# Substitutions in a minibinder against a BMC domain-containing protein

The target is a BMC domain-containing protein: MTSRAIGIIESSSVAMGFLIGDTMVKAANTELLLLRTICSGKFVALVGGEVAAVKSSVEAGIEAAAHTLIDSFVIPNVHESVFKAIKGACDFTKPDALGIVEAFSVASLIEGADAAVKAANIELIEIRLAMALGGKAYCTMTGSVSNVREAVEAAARIIGEKGLLVNSVVIPSPKPEIFKEII

The starting 94-residue binder: SKEEKLKKLAKELVKKIKKFVEKKYGIKPKEESLKELEKAILKFLKIHAPGMSKKEAIEELEKNGEFLNAYVDYLFGVPITLAERKELFKELKN

Backbone model:
């Protein structure tokens, strides 16, 4: 099974951000995953699809962004559960230990979430992008204590190597009230 | 010592970043934010540029432009564009 890629463009202009998103999905067979303002007046466009299509969409988006381009990324071989977590369509069976990983950037968080789900048998609950100043992001996950610890460690290592880790937390036996606040 | 060289470099870079942000965006960064940026840069350099020359260390920081951009945005509220970041690194390199 061929894994999909995620393409990301960050722009300093909200108006251009809408044009960027439209340009990206018109340039190649990619799916729009997110098109949204983020803190500090930035705008983020995320697309998903096969790696070649995503690369083409990002190239077109870079051109459309012109002087407003902040950054662009192509993240290959992304686990399918990451796509579900971004879209808010995750299915999980039974909450257990809770893991939370927080990063300073959208791209590093996505890479961290992918590493987490590949490192251990956990279920991603949610990926929230652009939640705080500077466009910080976080993901939440559940599974056995040992699996959640392993997954959080993997995500924290990847994000931390870039200097972009804010915090990571494992709650072995969270109170049920905590999960109600997540969903 | 190697650590003292990296500390000196981090201080130098923060001074240049401060001037760039003040000139480009008309803001005056808080001292607490400047100290936090200095610590973040020093930690980055210890991980990615141990034993490197000043020029090589700045190049490592430039390769990881996402790091600097994220911290400057977080600490100063300034989302530096790619073009502005290229300009900044020209100044950091001298």
């Amino acid at each position: 099974m061929t894994s999909r890629a995620i393409g990301i463009i960050e722009s300093s202009s909200v108006a251009m951000g809408f044009l960027i998103g439209d340009t990206m999905v018109k340039a190649a067979n990619t799916e729009l995953l997110l098109l949204r303002t983020i803190c500090s007046g930035k705008f983020v466009a995320l697309v998903g699809g096969e790696v070649a299509a995503v690369k083409s969409s990002v190239e077109a988006g870079i051109e459309a962004a012109a002087h407003t381009l902040i950054d662009s990324f192509v993240i290959p071989n992304v686990h399918e559960s990451v796509f579900k977590a971004i879209k808010g369509a995750c299915d999980f069976t039974k909450p257990d230990a809770l893991g939370i990983v927080e990063a300073f950037s959208v791209a590093s968080l996505i890479e961290g979430a992918d590493a987490a789900v590949k490192a251990a048998n956990i279920e991603l609950i949610e990926i929230r992008l652009a939640m705080a100043l500077g466009g910080k992001a976080y993901c939440t996950m559940t599974g056995s204590v040992s699996n959640v610890r392993e997954a959080v460690e993997a995500a924290a290592r990847i994000i931390g190597e870039k200097g972009l880790l804010v915090n990571s937390v494992v709650i072995p036996s969270p109170k049920p009230e905590i999960f109600k606040e997540i969903i | 010592s190697k650590e003292e060289k990296l500390k000196k470099l981090a201080k130098e870079l923060v001074k240049k970043i401060k001037k760039f942000v003040e000139k480009k965006y008309g803001i005056k960064p808080k001292e607490e934010s400047l100290k936090e940026l200095e610590k973040a840069i020093l930690k980055f350099l210890k991980i990615h540029a141990p034993g490197m020359s000043k020029k090589e260390a700045i190049e490592e920081l430039e390769k990881n432009g996402e790091f600097l951009n994220a911290y400057v945005d977080y600490l100063f509220g300034v989302p530096i564009t790619l073009a502005e970041r290229k300009e900044l690194f020209k100044e950091l390199k001298n």

All structures and outcomes here are computed predictions, not measurements.

1. Binder H48 hydrogen-bonds to the backbone of target E161, while binder T81 grazes target S12 and H67 through I70. Would H48→N with T81→I strengthen binding? Prediction: Yes, it would. Both positions keep their contacts, and binder F44 gains one with target K162, though neither substitution can be credited alone. This design becomes the reference, the best so far, on which new substitutions are made.

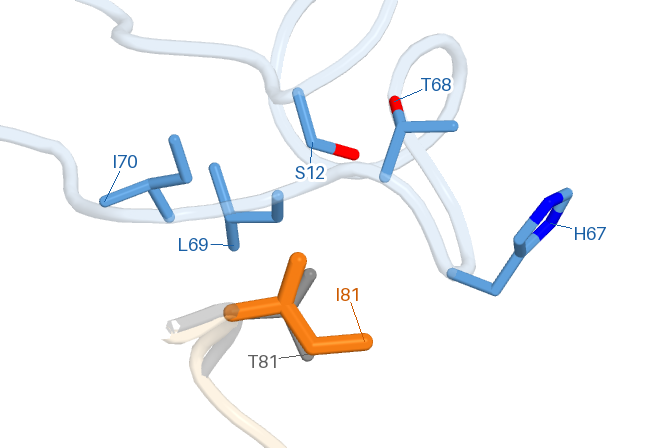
T81→I near target S12 and H67 through I70, with the old side chain gray, the new orange and target residues blue. The close-ups each come from a single predicted structure, whose polar contacts are dashed; some don't hold up in repeat predictions, and the text doesn't count them.

2. Binder I47 rests against target E161, and binder A70 brushes target F104 and L164. Which way does binding move with I47→R and A70→W? Prediction: Sharply downward. The binder cannot be placed reliably. Tryptophan may be too bulky for alanine's space, but arginine could also contribute.

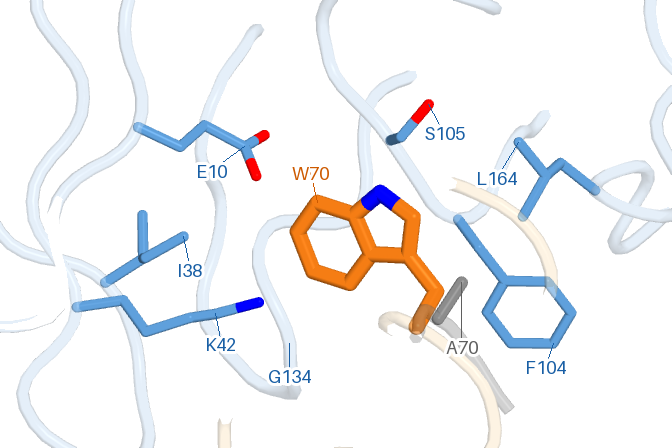
A70→W among target residues including F104, S105 and L164.

3. Binder I47 leans on target E161, while binder I81 skims the target loop around T68. Would I regret ordering I47→V with I81→V? Prediction: Not really; binding is about unchanged, and the reference stays. V47 keeps its contact and V81 settles against target T68 and L69, so smaller branched side chains seem sufficient.

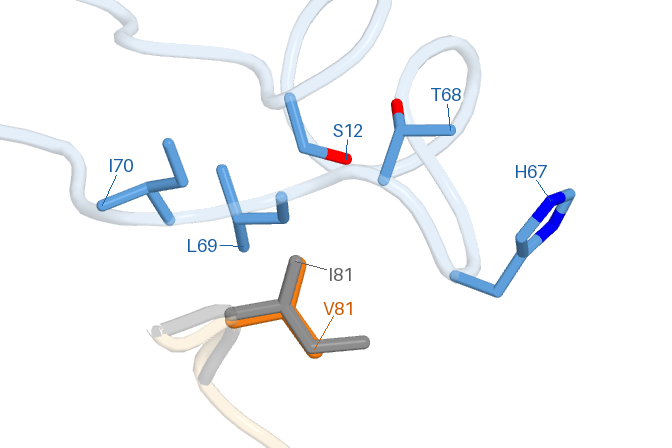
I81→V beside target S12, T68 and L69.

4. In helix 5, binder L82 touches target L69 and shares a backbone hydrogen bond with it; binder R85 forms a salt bridge with target D71. What happens to binding with L82→V and R85→E? Prediction: It likely falls steeply. V82 preserves both interactions, but E85 has no stable partner. The likely cost is replacing a positive charge with a negative one near aspartate.

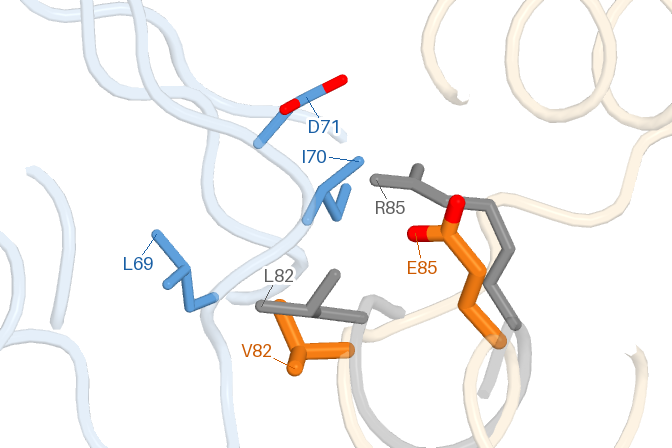
L82→V and R85→E with target L69, I70 and D71.

5. Binder F44, in helix 2, lies against target K162, and binder Y71, in helix 4, against target F104. What would you expect F44→Y and Y71→M to do to binding? Prediction: Probably strengthen it, and both enter the reference. The partners are unchanged, so the contacts do not explain the gain.

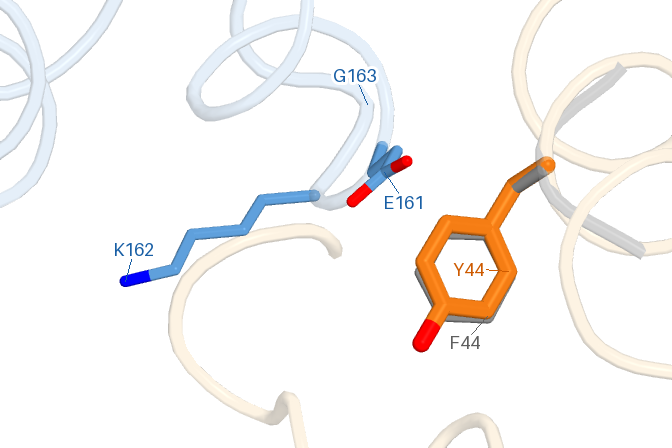
F44→Y beside target E161, K162 and G163.

6. Binder N48 hydrogen-bonds to target E161's backbone. Binder E66 nestles against target F73, S105 and L164, hydrogen-bonding to the serine. Is N48→K with E66→M enhancing, neutral or detrimental for affinity? Prediction: Strongly detrimental. M66 retains the packing and adds target A107, but both positions lose their hydrogen bonds. That seems to outweigh a new bond from binder R85 to target I70's backbone.

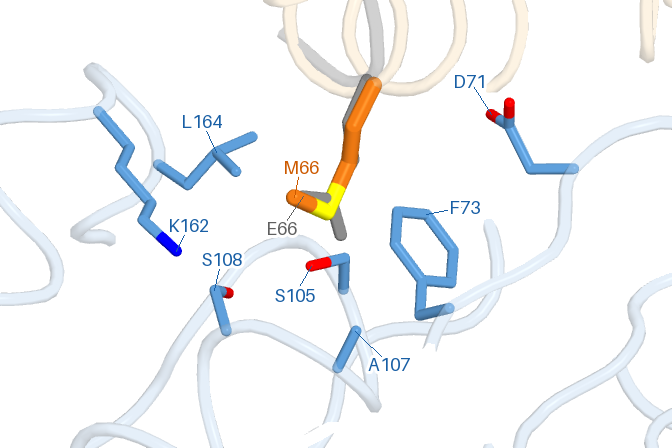
E66→M among target F73, S105, A107 and L164.

7. Binder Y44 rests on target K162, and binder N69 just reaches target I70 and D71. Would Y44→E with N69→M strengthen binding? Prediction: No, it would weaken greatly. E44 hydrogen-bonds to target G163's backbone, M69 makes no lasting contact, and binder N64 now presses against target K162. Losing the ring alongside that lysine may be the cost.

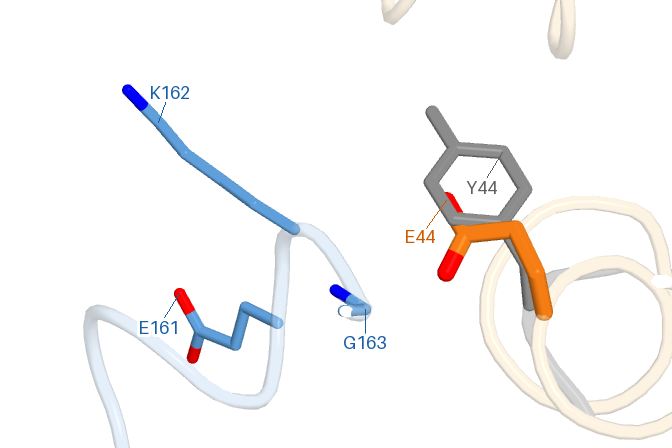
Y44→E near target E161, K162 and G163.

8. In helix 4, binder F67 covers target G163, and binder Y74 meets target F104 and K136. Which way does binding move with F67→H and Y74→L? Prediction: Far downward. No dependable binding arrangement emerges, suggesting that one or both original rings help seat the helix.

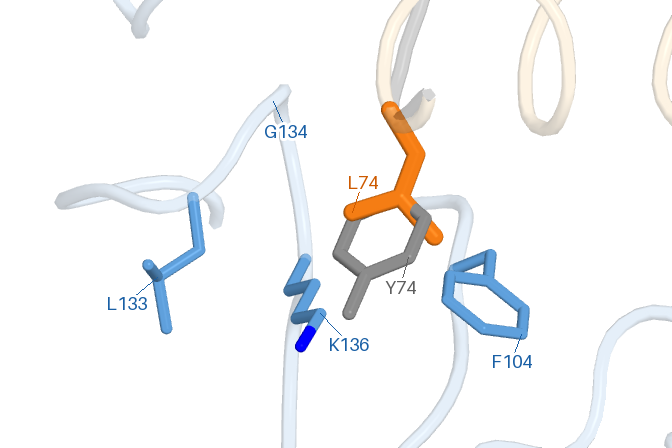
Y74→L with target F104, L133, G134 and K136.

9. Binder Y44 contacts target K162, and binder M71 contacts target F104. Would I regret ordering Y44→F with M71→K? Prediction: Probably; binding gets much worse. Both contacts persist, and binder R85 adds a hydrogen bond to target I70's backbone. Placing a charge against nonpolar phenylalanine may be costly, although the missing tyrosine hydroxyl could matter too.

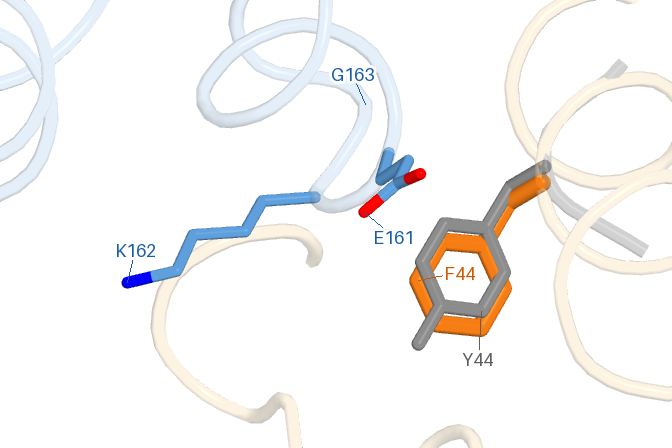
Y44→F beside target E161, K162 and G163.

10. Binder F67 sits on target G163, while binder I80, in a loop, grazes target I70. What happens to binding with F67→W and I80→F? Prediction: It likely drops a long way. F80 remains peripheral. W67 adds contact with target L164 and a hydrogen bond to target G163's backbone, but binder Y44 loses its packing and binder N48 its hydrogen bond. The larger ring may displace helix 2.

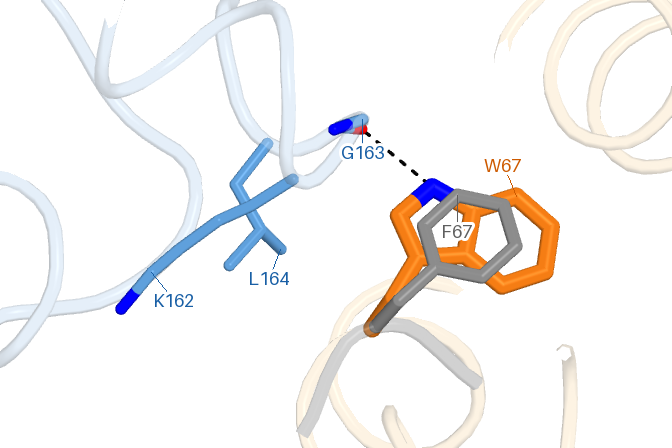
F67→W with target K162, G163 and L164.

11. Binder I47 lightly touches target G160 and E161. Binder D73 hydrogen-bonds to target S40 and forms a salt bridge with target K42. What should I47→V and D73→E do to binding? Prediction: Probably nothing, so the reference stands. V47 rests on target E161. E73 keeps the bridge and trades the hydrogen bond for packing against target K42 and G134, perhaps an even exchange.

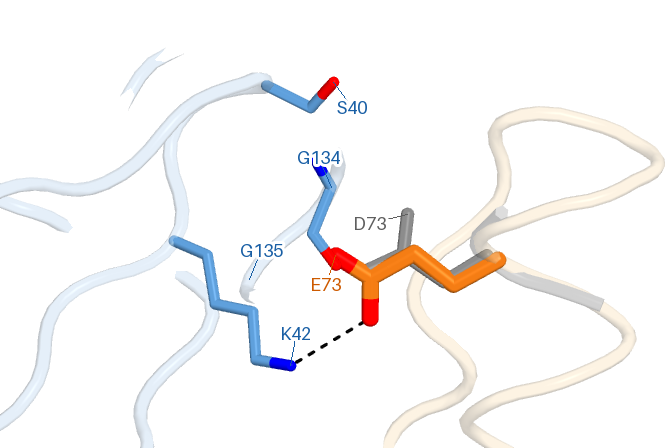
D73→E near target S40, K42 and G134.

12. Binder Y44 lies along target K162, with binder I47 at the edge of target G160 and E161. Is Y44→F with I47→K enhancing, neutral or detrimental? Prediction: Detrimental. F44 keeps its contact and K47 leans on target E161, leaving no obvious explanation. Round 9 also removes the hydroxyl, hinting that it helps, but neither round isolates it.

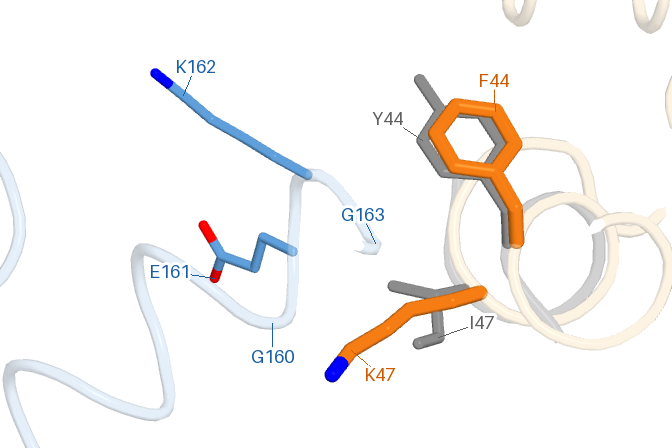
Y44→F and I47→K beside target G160 through G163.

13. Binder N64, in a loop, hydrogen-bonds to target K162's backbone; binder E66 bonds to target S105 beside target F73 and L164. Would N64→E with E66→V strengthen binding? Prediction: No, it would weaken markedly. Both hydrogen bonds disappear, and V66 retains only target F73. New packing by binder F67 and A70 apparently cannot compensate.

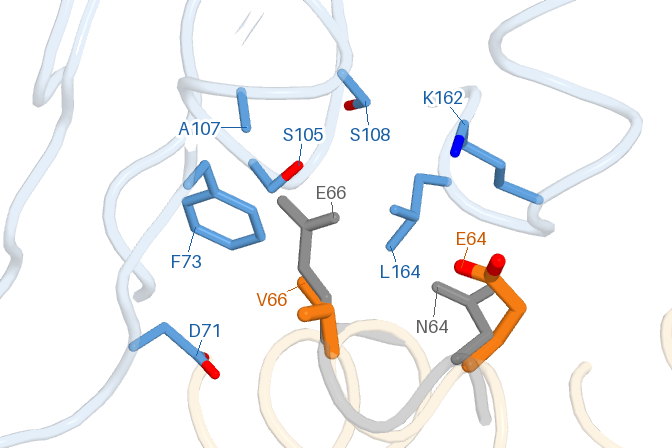
E66→V and N64→E among target F73, S105, K162 and L164.

14. Binder I80 brushes target I70, and binder R85 pairs with target D71. Which way does binding move with I80→E and R85→W? Prediction: Steeply downward. E80 skims target S12, and W85 finds no consistent partner. Binder L82 also loses its hold on target L69, and binder D73 its bond to target S40, suggesting that the salt bridge steadies neighboring contacts.

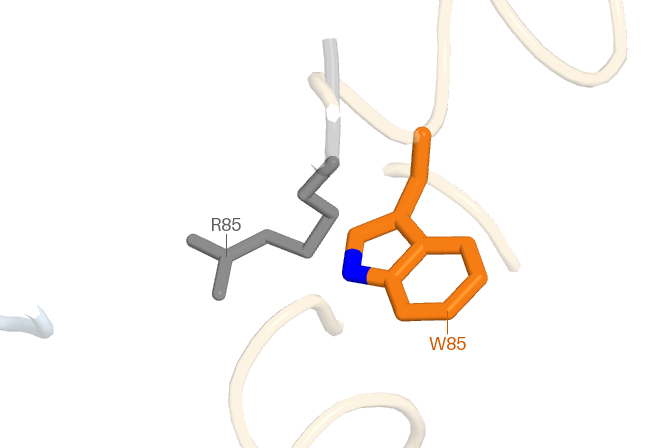
R85→W, with the old binder overlaid on the new pose and no target residue near enough to draw.

15. Binder F67 lies against target G163, while binder D73 engages target S40 and K42. Would I regret ordering F67→D with D73→S? Prediction: Probably; binding gets far worse. The binder's placement is too uncertain to assign contacts. Exchanging a nonpolar ring for a charge is a plausible cause, though serine may contribute.

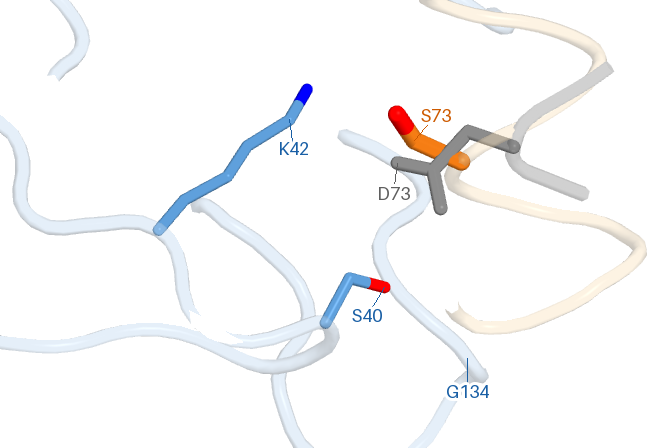
D73→S near target S40, K42 and G134.

16. Binder E66 contacts target F73 and L164 and hydrogen-bonds to target S105; binder I81 grazes target S12 and H67 through I70. What happens to binding with E66→R and I81→E? Prediction: It likely goes down. R66 forms a salt bridge with target E111, and E81 hydrogen-bonds to target S12. However, R66 loses the serine bond and approaches the like-charged target K162, which may outweigh those gains.

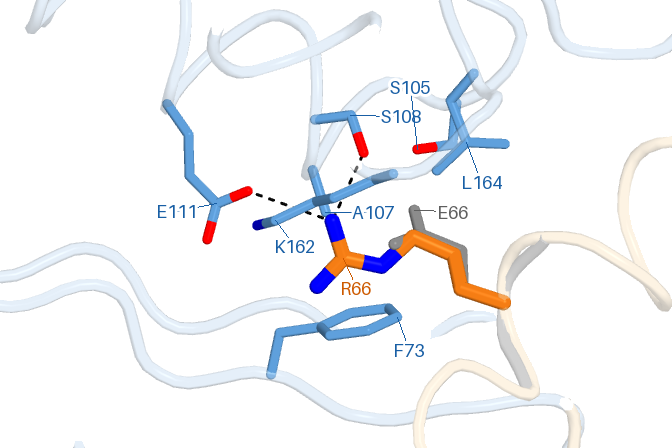
E66→R among target F73, S105, E111 and K162.

17. Binder D73 has a hydrogen bond to target S40 and a salt bridge with target K42; binder I80 just reaches target I70. What would you expect D73→L and I80→M to do to binding? Prediction: Probably strengthen it, and both join the reference. L73 gives up both polar interactions and rests against target K42, while M80 remains peripheral. Leucine may suit the lysine's hydrocarbon stem, but the two effects are not separated.

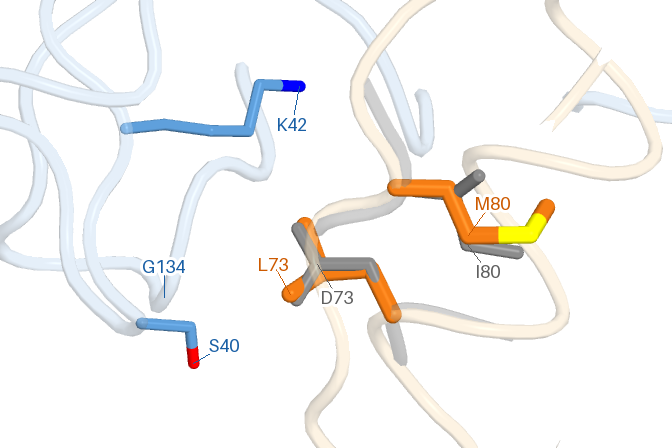
D73→L and I80→M with target S40, K42 and G134.

18. Binder Y44 leans on target K162, and binder R85 bridges to target D71. Is Y44→H with R85→N enhancing, neutral or detrimental? Prediction: Severely detrimental. H44 only skims the target, N85 has no lasting partner, and binder N64 loses its bond to target K162's backbone. The smaller side chains probably loosen two separate anchors.

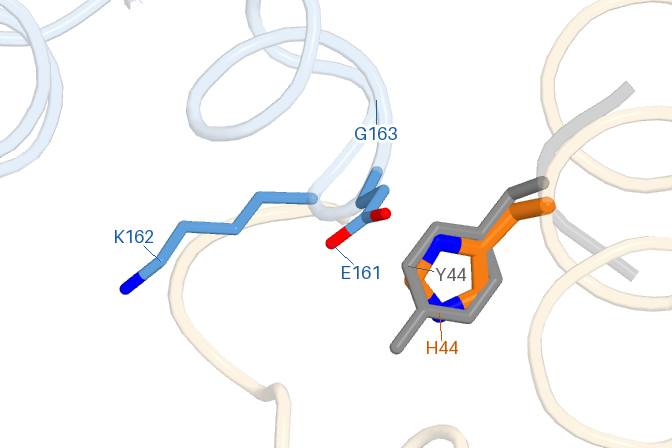
Y44→H beside target E161, K162 and G163.

The best design comes from round 17 and carries F44→Y, H48→N, Y71→M, D73→L, I80→M and T81→I. It is predicted to bind far better than the start, with a confidently modelled interface.

Its sequence: SKEEKLKKLAKELVKKIKKFVEKKYGIKPKEESLKELEKAILKYLKINAPGMSKKEAIEELEKNGEFLNAMVLYLFGVPMILAERKELFKELKN

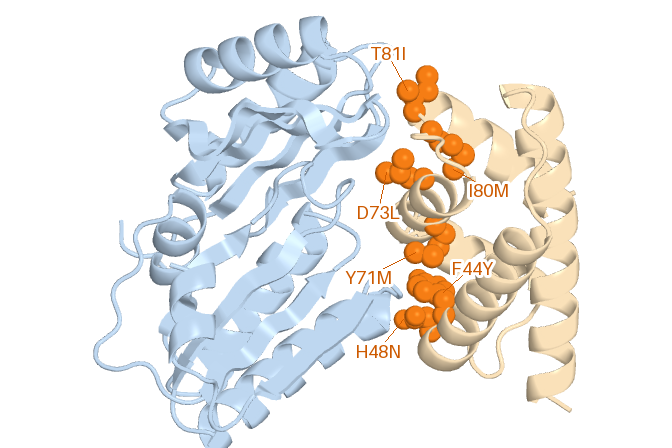
The final complex, with the target pale blue, the binder pale orange and side chains that differ from the start as orange spheres.

Against this target, the predictions favor a largely nonpolar binder helix 4: F67 on target G163, M71 and Y74 on target F104, and L73 on target K42. Among these, they favor binder E66, which combines packing with a hydrogen bond to target S105. On one flank, binder Y44 lies along target K162, while binder N48 and N64 hydrogen-bond to that loop's backbone. On the other, binder R85 supplies a positive charge for target D71, and binder L82 pairs backbones with target L69. Binder positions 47 and 81 accept isoleucine or valine.

The predictions disfavor replacing binder E66, F67, Y74 or R85, straying from tyrosine at 44, adding bulk at 70, or placing positive charge at 47 or 71. Because substitutions come in pairs, each preference is an inference. Extra hydrogen bonds and salt bridges do not reliably improve predicted binding when existing contacts are lost to make them.